How an antibody might hold the helix-and-loop face of an HPr family protein

A methionine sits exposed near the middle of this site, and both chains of the antibody lean on it. Around it the surface changes character quickly: a lysine and an asparagine on one helix, a phenylalanine and a serine on another, and a tyrosine and an aspartate on a neighbouring strand. A binder here has to satisfy grease, charge and polarity within a small area. The target is an HPr family phosphocarrier protein from Eubacteriales, a family best known for passing phosphate along during bacterial sugar uptake.

Target: MVTRRIRLETINDVKSFNTKAIHCPYELDLVSGRYKIDGKSIMGIFSLDLSQPIELHLYCEENDPVVKEFDEFAV

Starting antibody, heavy and light variable domains: VH: EVKLLESGGGLVKPGGSLKLSCTASGITLENTVMSWVRQIPEKRLEWVASIIVESRTYYPDSVAGRFTISRDNVRNILYLQMSSLRSEDTALYYCARIDDDDYWGQGTLVTVSS VL: DIVMTQAAFSNPVTLGTSASISCRSTKSIDDEDVEPFLYWYLQKPGQSPQLLIYQNYYRYSGVPNRFSSSGSGTDFTLRISRVEAEDVGVYYCAQISVSSGTFGGGTKLEIK

A model of the two together, with the target as the first chain:
């Protein structure tokens, strides 16, 4: 499992992230404090406190090239 | 197994108040977006309230200022406080989770009549 | 407010053939700058609504692949291939976000 800190500030950021997540071959979660939601769920993403950075939990190997697909959201 | 069970419906006069409850098991309400949706029999569904993670709430104009959604995270119960009730609020009220996991209760009937 | 419009009845279909159910919104709901997504529900007689399609095009878990959603902008279609008797009911489209939601009036699927 790979973890990254990300920031999703705008509606377009959330939708852009979710589009990449839906096409991702791996499961992935978003974590904000005690809350963990499926990153493929748009309702779940909008339910988080997005005013602060959140954690991406990506269930793949650290060297998988898919990890770079999410670099544009990294903080 | 996720179960949502609504209660607290009944007959109430116009201008009255009623509080609906939804007891949840198999999910933790604190961690989910929850909604109330109502239906007049054989008519369309109408969303009436949502509560998201960390307690922000949303309402359509038709009920804003009259309805309040809330939850008790200890008891795992979702509420809908309804006040200033009108005849057009007569409907079957569903507690629902609407997303990648979709769960609905059986509904509780609210009748607003003189 | 986004209004979702459906015809009240589908054209009657023969079992084993295809049906299409149309939905129109008053504003685009597939734009990058808008929050809501399209959902499709089936409500069978005496039951709560059950989700078929979420986030415009994705089939809900357990829904057969003979159900599919297509369209863009303001025009969307639910297609049901090989209609079965268990598919009878009212089909609702909806635009839903965490902060809003509007359902269409529902379309009753009729079997010849």
């Amino acid at each position: 499992m790979v973890t990254r800190r990300i920031r999703l500030e705008t509606i377009n950021d959330v939708k852009s992230f979710n589009t990449k997540a839906i096409h991702c071959p791996y499961e992935l979660d978003l974590v904000s404090g005690r809350y963990k939601i499926d990153g493929k769920s748009i309702m779940g993403i909008f339910s988080l406190d997005l005013s602060q950075p959140i954690e991406l939990h990506l269930y793949c190997e650290e060297n998988d090239p898919v990890v770079k697909e999410f670099d544009e959201f990294a903080v | 197994e996720v179960k949502l069970l609504e209660s607290g419906g009944g007959l109430v006069k116009p201008g009255g108040s009623l509080k609906l409850s939804c007891t949840a098991s198999g999910i933790t309400l604190e961690n989910t977006v929850m909604s109330w949706v109502r239906q007049i029999p054989e008519k369309r569904l109408e969303w009436v309230a949502s509560i998201i993670v960390e307690s922000r709430t949303y309402y359509p104009d038709s009920v804003a200022g009259r309805f309040t959604i809330s939850r008790d995270n200890v008891r795992n119960i979702l509420y809908l406080q309804m006040s200033s009730l009108r005849s057009e609020d007569t409907a079957l009220y569903y507690c629902a989770r609407i997303d990648d996991d979709d769960y609905w209760g059986q509904g509780t009937l609210v009748t607003v009549s003189s | 407010d986004i209004v979702m419009t459906q015809a009240a009845f589908s054209n009657p279909v023969t079992l084993g053939t295809s049906a299409s159910i149309s939905c129109r919104s008053t504003k685009s709901i597939d734009d990058e700058d808008v929050e809501p997504f399209l959902y499709w529900y089936l409500q069978k007689p005496g039951q709560s609504p059950q989700l078929l399609i979420y986030q415009n095009y994705y089939r809900y878990s357990g829904v057969p692949n003979r159900f599919s959603s297509s369209g863009s902008g303001t025009d969307f279609t639910l297609r049901i291939s090989r209609v079965e008797a268990e598919d009878v009911g009212v089909y609702y489209c909806a635009q839903i976000s965490v902060s809003s939601g509007t359902f269409g009036g529902g379309t009753k699927l009729e079997i010849k």

Every structure and every verdict on binding here is computed from predicted models, not measured, so whether any of these designs really binds is unknown. Residues are numbered sequentially along each chain, not by an antibody scheme. The methionine is target M43. In the starting model, heavy V33 and D99 and light I96 and V98 all touch it. Heavy V53 and E54 lie against target Y35, light D31 and V34 reach target K15 through their backbones, and light E35 rests on target F46.

Round 1 asks about heavy D100Y + light I96R. Heavy D100, in the third heavy loop, sits close to target D38, so two negative charges face each other. Light I96, in the third light loop, lies against target M43. What happens when the first becomes a tyrosine and the second an arginine?

Prediction: the pair is expected to be a stronger binder than the start, and it becomes the running best. Heavy Y100 now hydrogen-bonds to D38 and also covers K40 and S41, while light R96 stays against M43. A likely reason is that a clash of like charges gives way to a polar aromatic ring, though the round does not separate the two substitutions.

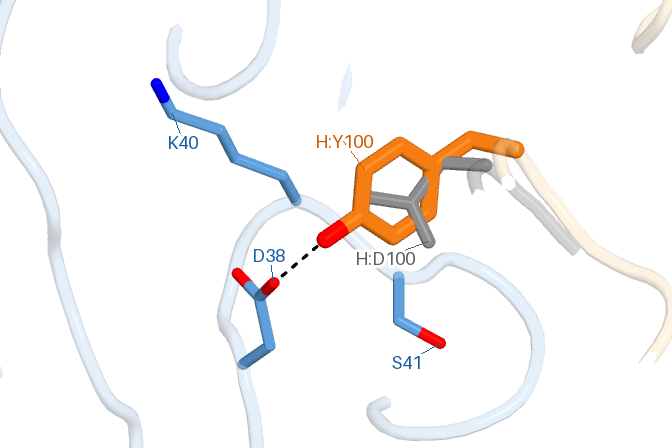
Heavy D100Y with the old binder laid onto the new pose, old side chain gray, new one orange, and target D38, K40 and S41 blue. The close-ups each come from a single predicted structure, whose polar contacts are dashed; the text goes by what most predictions agree on, which may be fewer bonds.

Round 2 takes heavy I98L + light E35Y. Heavy I98 only grazes target M43, and light E35, in the first light loop, rests on target F46. Would a tyrosine make more of that phenylalanine?

Prediction: the double change is disfavored by the calculation, and the running best stays. Light Y35 does touch both I11 and F46, but the backbone hydrogen bond from light V34 to K15 disappears, as does the contact between light Y58 and I22. Perhaps the larger ring gains its own contacts at the expense of its neighbours'.

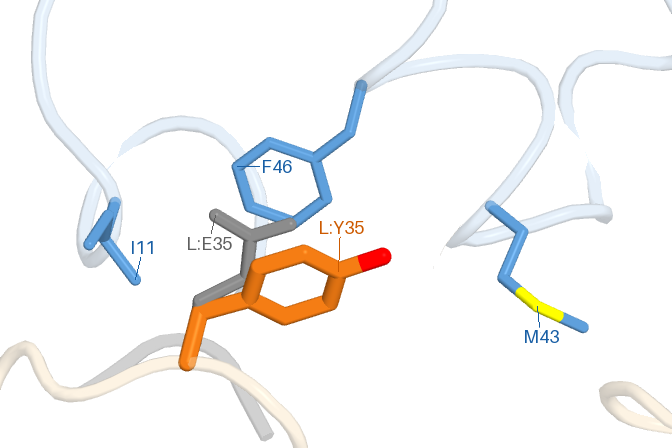
Light E35Y beside target I11, M43 and F46.

Round 3 places two prolines in the same loop, light D33P + E35P. Light D33 hydrogen-bonds to target N12 through both backbone and side chain, and E35 lies on F46. Can the loop do without these side chains?

Prediction: the substitutions are predicted to destabilize the complex strongly, so they are not kept. Neither proline holds a steady contact, the antibody shifts on the target, and the backbone bonds from light D31 and V34 to K15 are lost. Proline's rigidity and its missing backbone hydrogen are a plausible cause.

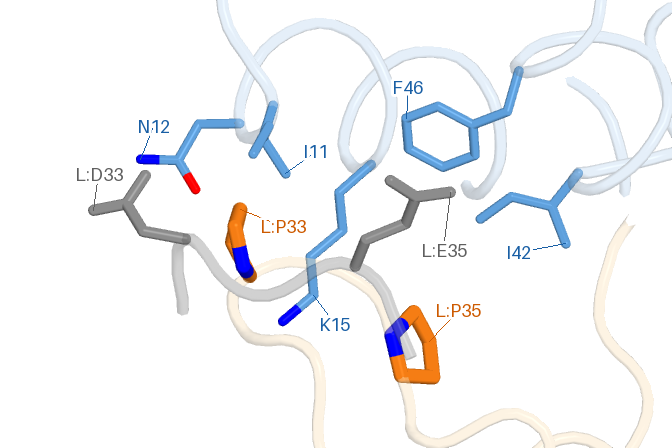
Light D33P and E35P beside target I11, N12, K15, I42 and F46.

Round 4 is light Y58F + S97Y. Light Y58, in the second light loop, packs against target I22 and H23, and light S97 merely brushes M43. How much does removing one hydroxyl and adding a whole ring elsewhere matter?

Prediction: together they are predicted to be very harmful, and the running best is unchanged. The model cannot place this variant with any certainty, so there are no new contacts to read and the cause stays open between the two positions.

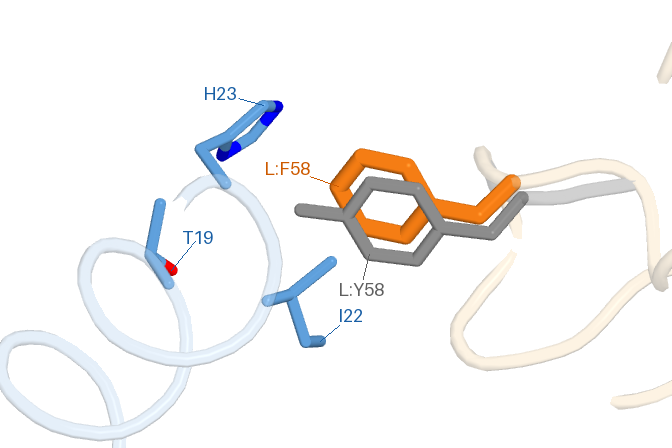
Light Y58F, laid onto the earlier design's pose, beside target T19, I22 and H23.

Round 5 combines heavy V33P + light D33N. Heavy V33, in the first heavy loop, packs on target M43, while light D33 makes its hydrogen bonds to N12. Does it matter that asparagine is nearly the same size as aspartate?

Prediction: this pair is expected to be a far weaker binder and is dropped. Heavy P33 still touches M43, and heavy R97 even gains a salt bridge with target D38. Against that, light N33 only grazes I11, and heavy V53 and E54 lose contacts with I37, S47 and Y35. Losing the negative charge at light 33 may contribute, but the proline could be equally to blame.

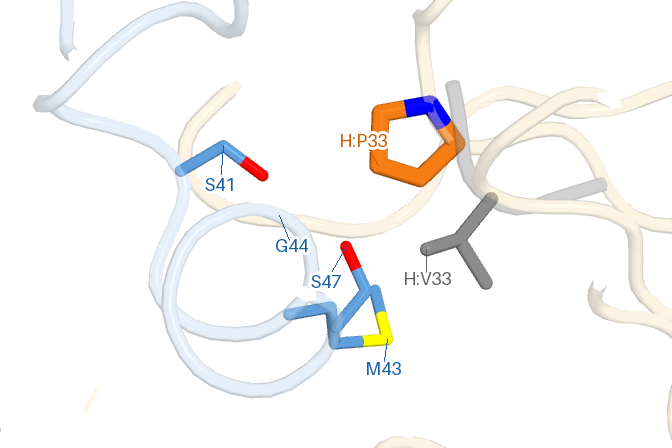
Heavy V33P beside target S41, M43, G44 and S47.

Round 6 tests heavy Y100L + light D33K. Heavy Y100 bonds to target D38 and covers K40 and S41, and light D33 holds N12. Is bulk enough at heavy 100, and can light 33 carry a positive charge?

Prediction: the combination is predicted to impair binding severely, and the running best stands. Heavy L100 keeps its packing on D38, K40 and S41 but loses the hydrogen bond. Light K33 finds no lasting contact, and the antibody shifts. Leucine has no polar group to offer D38, which probably costs something, although the lysine may cost more.

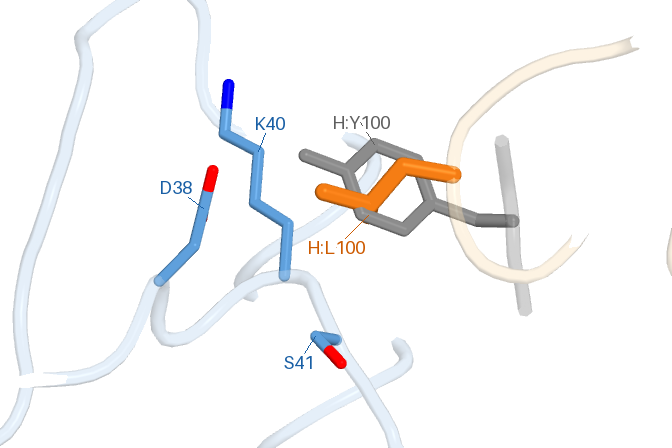
Heavy Y100L beside target D38, K40 and S41.

Round 7 changes heavy V53G + D99H. Heavy V53, in the second heavy loop, packs on target Y35, I37 and S47. Heavy D99 hydrogen-bonds to S41 and to the backbone of M43. What is left if one side chain vanishes and the other swaps acid for imidazole?

Prediction: the pair is strongly disfavored by the calculation and is not carried forward. The resulting pose is too uncertain to yield contacts. Glycine has no side chain with which to cover Y35, so a loss there is a reasonable guess, but the histidine's share is unknown.

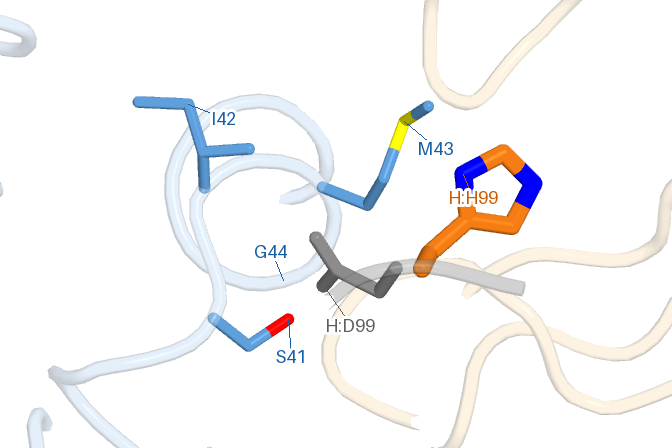
Heavy D99H, laid onto the earlier design's pose, beside target S41, I42, M43 and G44.

Round 8 is gentler on paper: heavy D99E + light V34M. Heavy D99 keeps its acid but gains length. Light V34 gives its backbone hydrogen bond to target K15, and its side chain is enlarged. Does the acid alone preserve the site?

Prediction: the design is expected to be a weaker binder, and the running best holds. Heavy E99 still bonds to S41 and to the backbone of I42 and M43, so its role looks intact. On the light side, M34 only skims I11, and the backbone bonds from residues 31 and 34 to K15 are gone. The lost K15 contacts are the more visible change, though the two substitutions cannot be told apart.

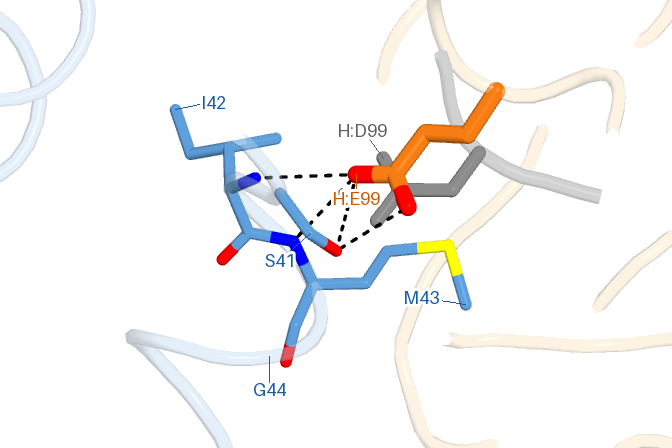
Heavy D99E beside target S41, I42, M43 and G44.

Round 9 asks about light E32N + Y58E. Light E32 lightly touches target N12, and light Y58 packs on I22 and H23. Can a charged side chain replace that tyrosine?

Prediction: the substitutions are predicted to be harmful, so neither is kept. Light E58 makes no lasting contact, N32 just reaches I11, and the antibody shifts so that heavy V33 leaves M43 and heavy V53 leaves S47. A charged glutamate is probably a poor match for greasy I22.

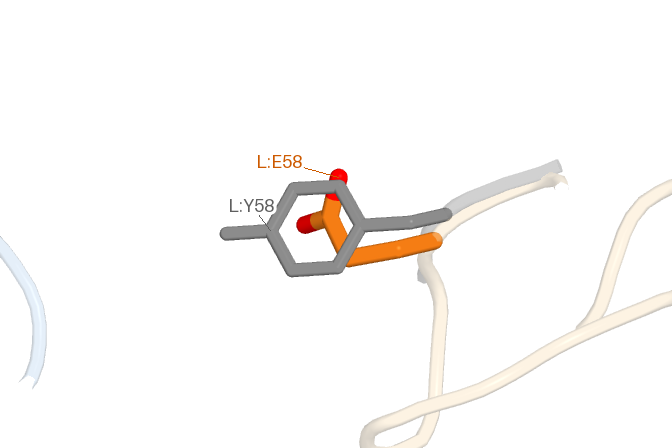
Light Y58E with the old binder laid onto the new pose; no target residue is close enough to be drawn.

Round 10 pairs heavy I98F + light Y39A. Both old residues have only light contact with the target, heavy I98 at M43 and light Y39 at I42 and M43. Are such marginal positions free to change?

Prediction: far from harmless, the pair is predicted to destabilize the complex badly, and it is rejected. Neither new side chain keeps a steady contact. Light V34 packs more widely, on I11, K15 and F46, but gives up its backbone bond to K15. Changing the size of side chains around M43 may disturb the neighbours, but the contacts do not fully explain so large a drop.

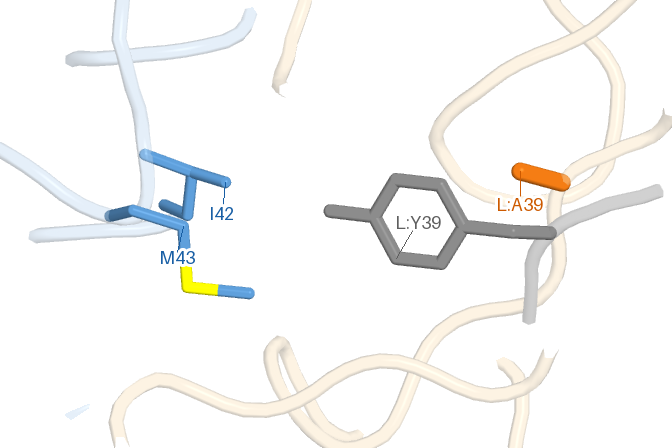
Light Y39A beside target I42 and M43.

Round 11 turns both tip residues of the third heavy loop greasy, heavy D99L + Y100L. The aspartate bonds to target S41 and the M43 backbone, and the tyrosine to D38. Could two leucines hold on through packing alone?

Prediction: the double leucine is expected to be a much weaker binder, and the running best remains. The model gives no pose reliable enough to read contacts from. The likely reason is that leucine cannot replace the hydrogen bonds these two residues made.

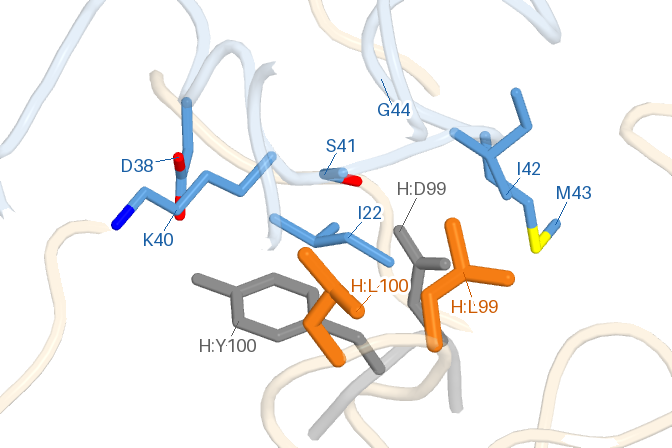
Heavy D99L and Y100L beside target I22, D38, K40, S41, I42, M43 and G44.

Round 12 changes heavy E54L + I98L. Heavy E54, in the second heavy loop, lies on target Y35. Heavy I98 still only grazes M43. Is a charge useful against that tyrosine, or would grease do better?

Prediction: the pair is favored by the calculation and becomes the new running best. Heavy L54 covers Y35, L48 and D49, and nearby heavy E30 gains a salt bridge with target R34 and a contact with Y35. Heavy L98 touches M43 as lightly as before. Leucine probably suits Y35 and L48 better than a charged side chain does, though the credit belongs formally to the pair.

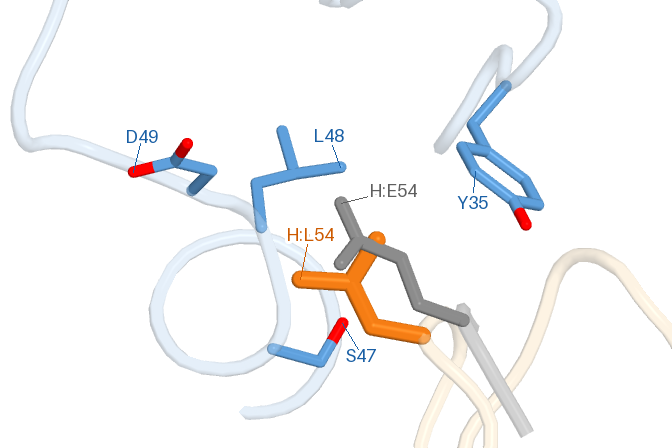
Heavy E54L beside target Y35, S47, L48 and D49.

Round 13 returns to the first light loop with light D31E + D33P. In the new running best, light D31 gives a backbone hydrogen bond to target K15, while D33 now lies only lightly against I11 and N12. Is the loop more forgiving now?

Prediction: the two are predicted to impair binding greatly, and they are discarded. Light E31 has no steady contact and P33 just grazes K15. Proline's stiffness may again pull the loop out of place, but the longer acid at 31 is not ruled out.

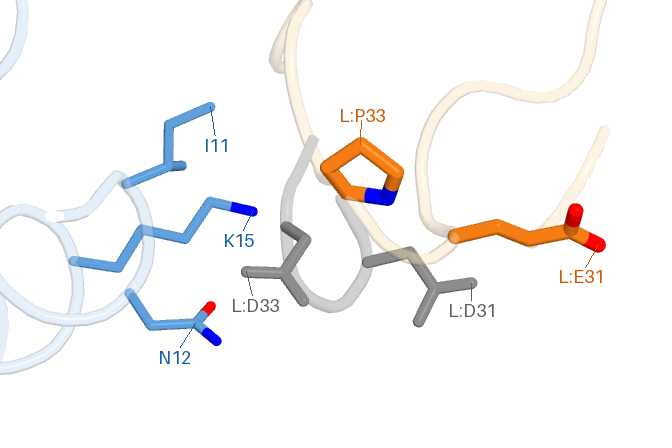
Light D31E and D33P beside target I11, N12 and K15.

Round 14 asks for heavy L54F + light E35D. Heavy L54 packs on target Y35, L48 and D49, and light E35 on F46. Would an aromatic ring improve on leucine, and would a shorter acid do?

Prediction: the design is predicted to be very harmful to binding, so leucine and glutamate stay. Heavy F54 has no steady contact, the E30 salt bridge to R34 disappears, and light D35 hardly meets F46. Phenylalanine is greasy too, so its bulk is the likelier problem at 54, with the shorter acid a possible second cause.

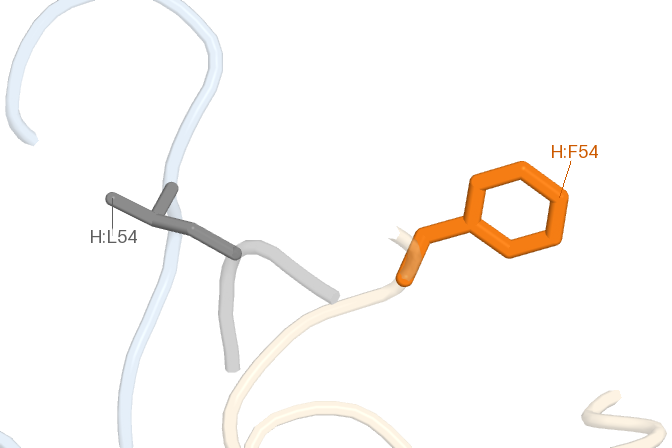
Heavy L54F with the old binder laid onto the new pose; no target residue is close enough to be drawn.

Round 15 is heavy I52D + light D33P. Heavy I52 packs on target S47, and light D33 lightly touches I11 and N12. Might an acid suit a serine better than isoleucine does?

Prediction: the pair is expected to be a weaker binder, and the running best is kept. Heavy D52 still packs on S47, and heavy R56 gains a hydrogen bond to that residue's backbone. Yet heavy L54 loses L48 and D49, and heavy E30 loses Y35. Placing a charge beside this greasy patch may be unfavorable, with the proline as a second suspect.

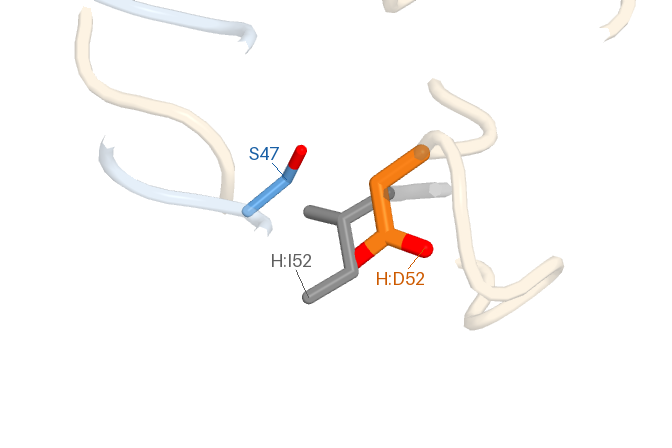
Heavy I52D beside target S47.

Round 16 tries light I29L + E35P. Light I29 makes no steady contact with the target, while light E35 rests on F46. Can a proline work at 35 when D33 is left alone?

Prediction: the substitutions are strongly disfavored by the calculation, and the running best does not change. Light P35 actually touches I11, K15 and F46, but the V34 backbone bond to K15 and the R96 contact with M43 are lost. Restricting the loop's backbone is again the plausible cost.

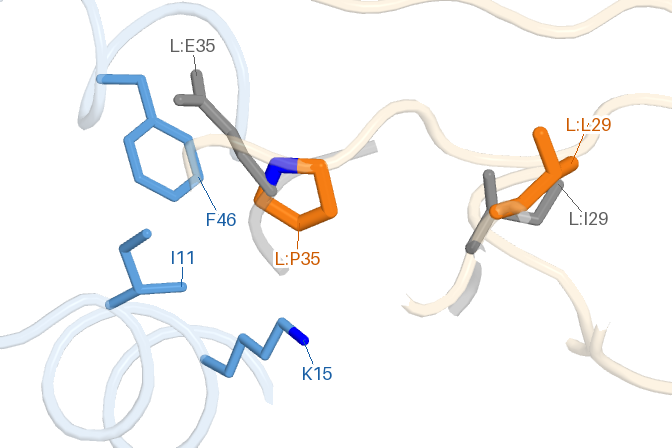
Light I29L and E35P beside target I11, K15 and F46.

The overall best is therefore the design from round 12, which carries heavy D100Y, E54L and I98L with light I96R. It is predicted to be a far stronger binder than the start.

Final antibody, heavy and light variable domains: VH: EVKLLESGGGLVKPGGSLKLSCTASGITLENTVMSWVRQIPEKRLEWVASIIVLSRTYYPDSVAGRFTISRDNVRNILYLQMSSLRSEDTALYYCARLDYDDYWGQGTLVTVSS VL: DIVMTQAAFSNPVTLGTSASISCRSTKSIDDEDVEPFLYWYLQKPGQSPQLLIYQNYYRYSGVPNRFSSSGSGTDFTLRISRVEAEDVGVYYCAQRSVSSGTFGGGTKLEIK

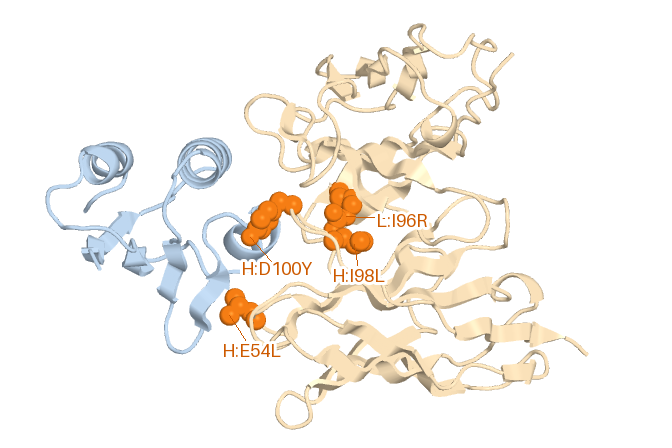
The whole final complex, target pale blue and binder pale orange, with the side chains that differ from the start shown as orange spheres.

What does this target want from a binder? The predictions favor a heavy chain that is polar at the tip of its third loop and greasy in its second. At heavy 100, tyrosine can both bond to D38 and cover K40 and S41; the starting aspartate and the leucine variants all fare worse. At heavy 99, a short acid facing S41 and M43 is favored: histidine and leucine appear in heavy losses, glutamate in a milder one. At heavy 54, leucine against Y35 and L48 does better than glutamate or phenylalanine, while valine at 33 and 53 and isoleucine at 52 are best left as they are.

On the light chain, the first loop matters most. Its backbone holds K15, and every change tried at 33 or 35 sits in a losing design. Aspartate at 33 and glutamate at 35 are the safer choices, and prolines there look especially risky. At light 58, tyrosine near I22 and H23 is favored over phenylalanine or glutamate.

Some doubt remains, because the substitutions always came in pairs. Heavy I98L appears in both a losing and a winning pair, and light I96R was never tested apart from heavy D100Y, so neither has a proven value of its own. The advice the predictions support is to avoid placing an acid against D38, to avoid stiffening the light loop over K15, and to judge a new contact by what its neighbours lose.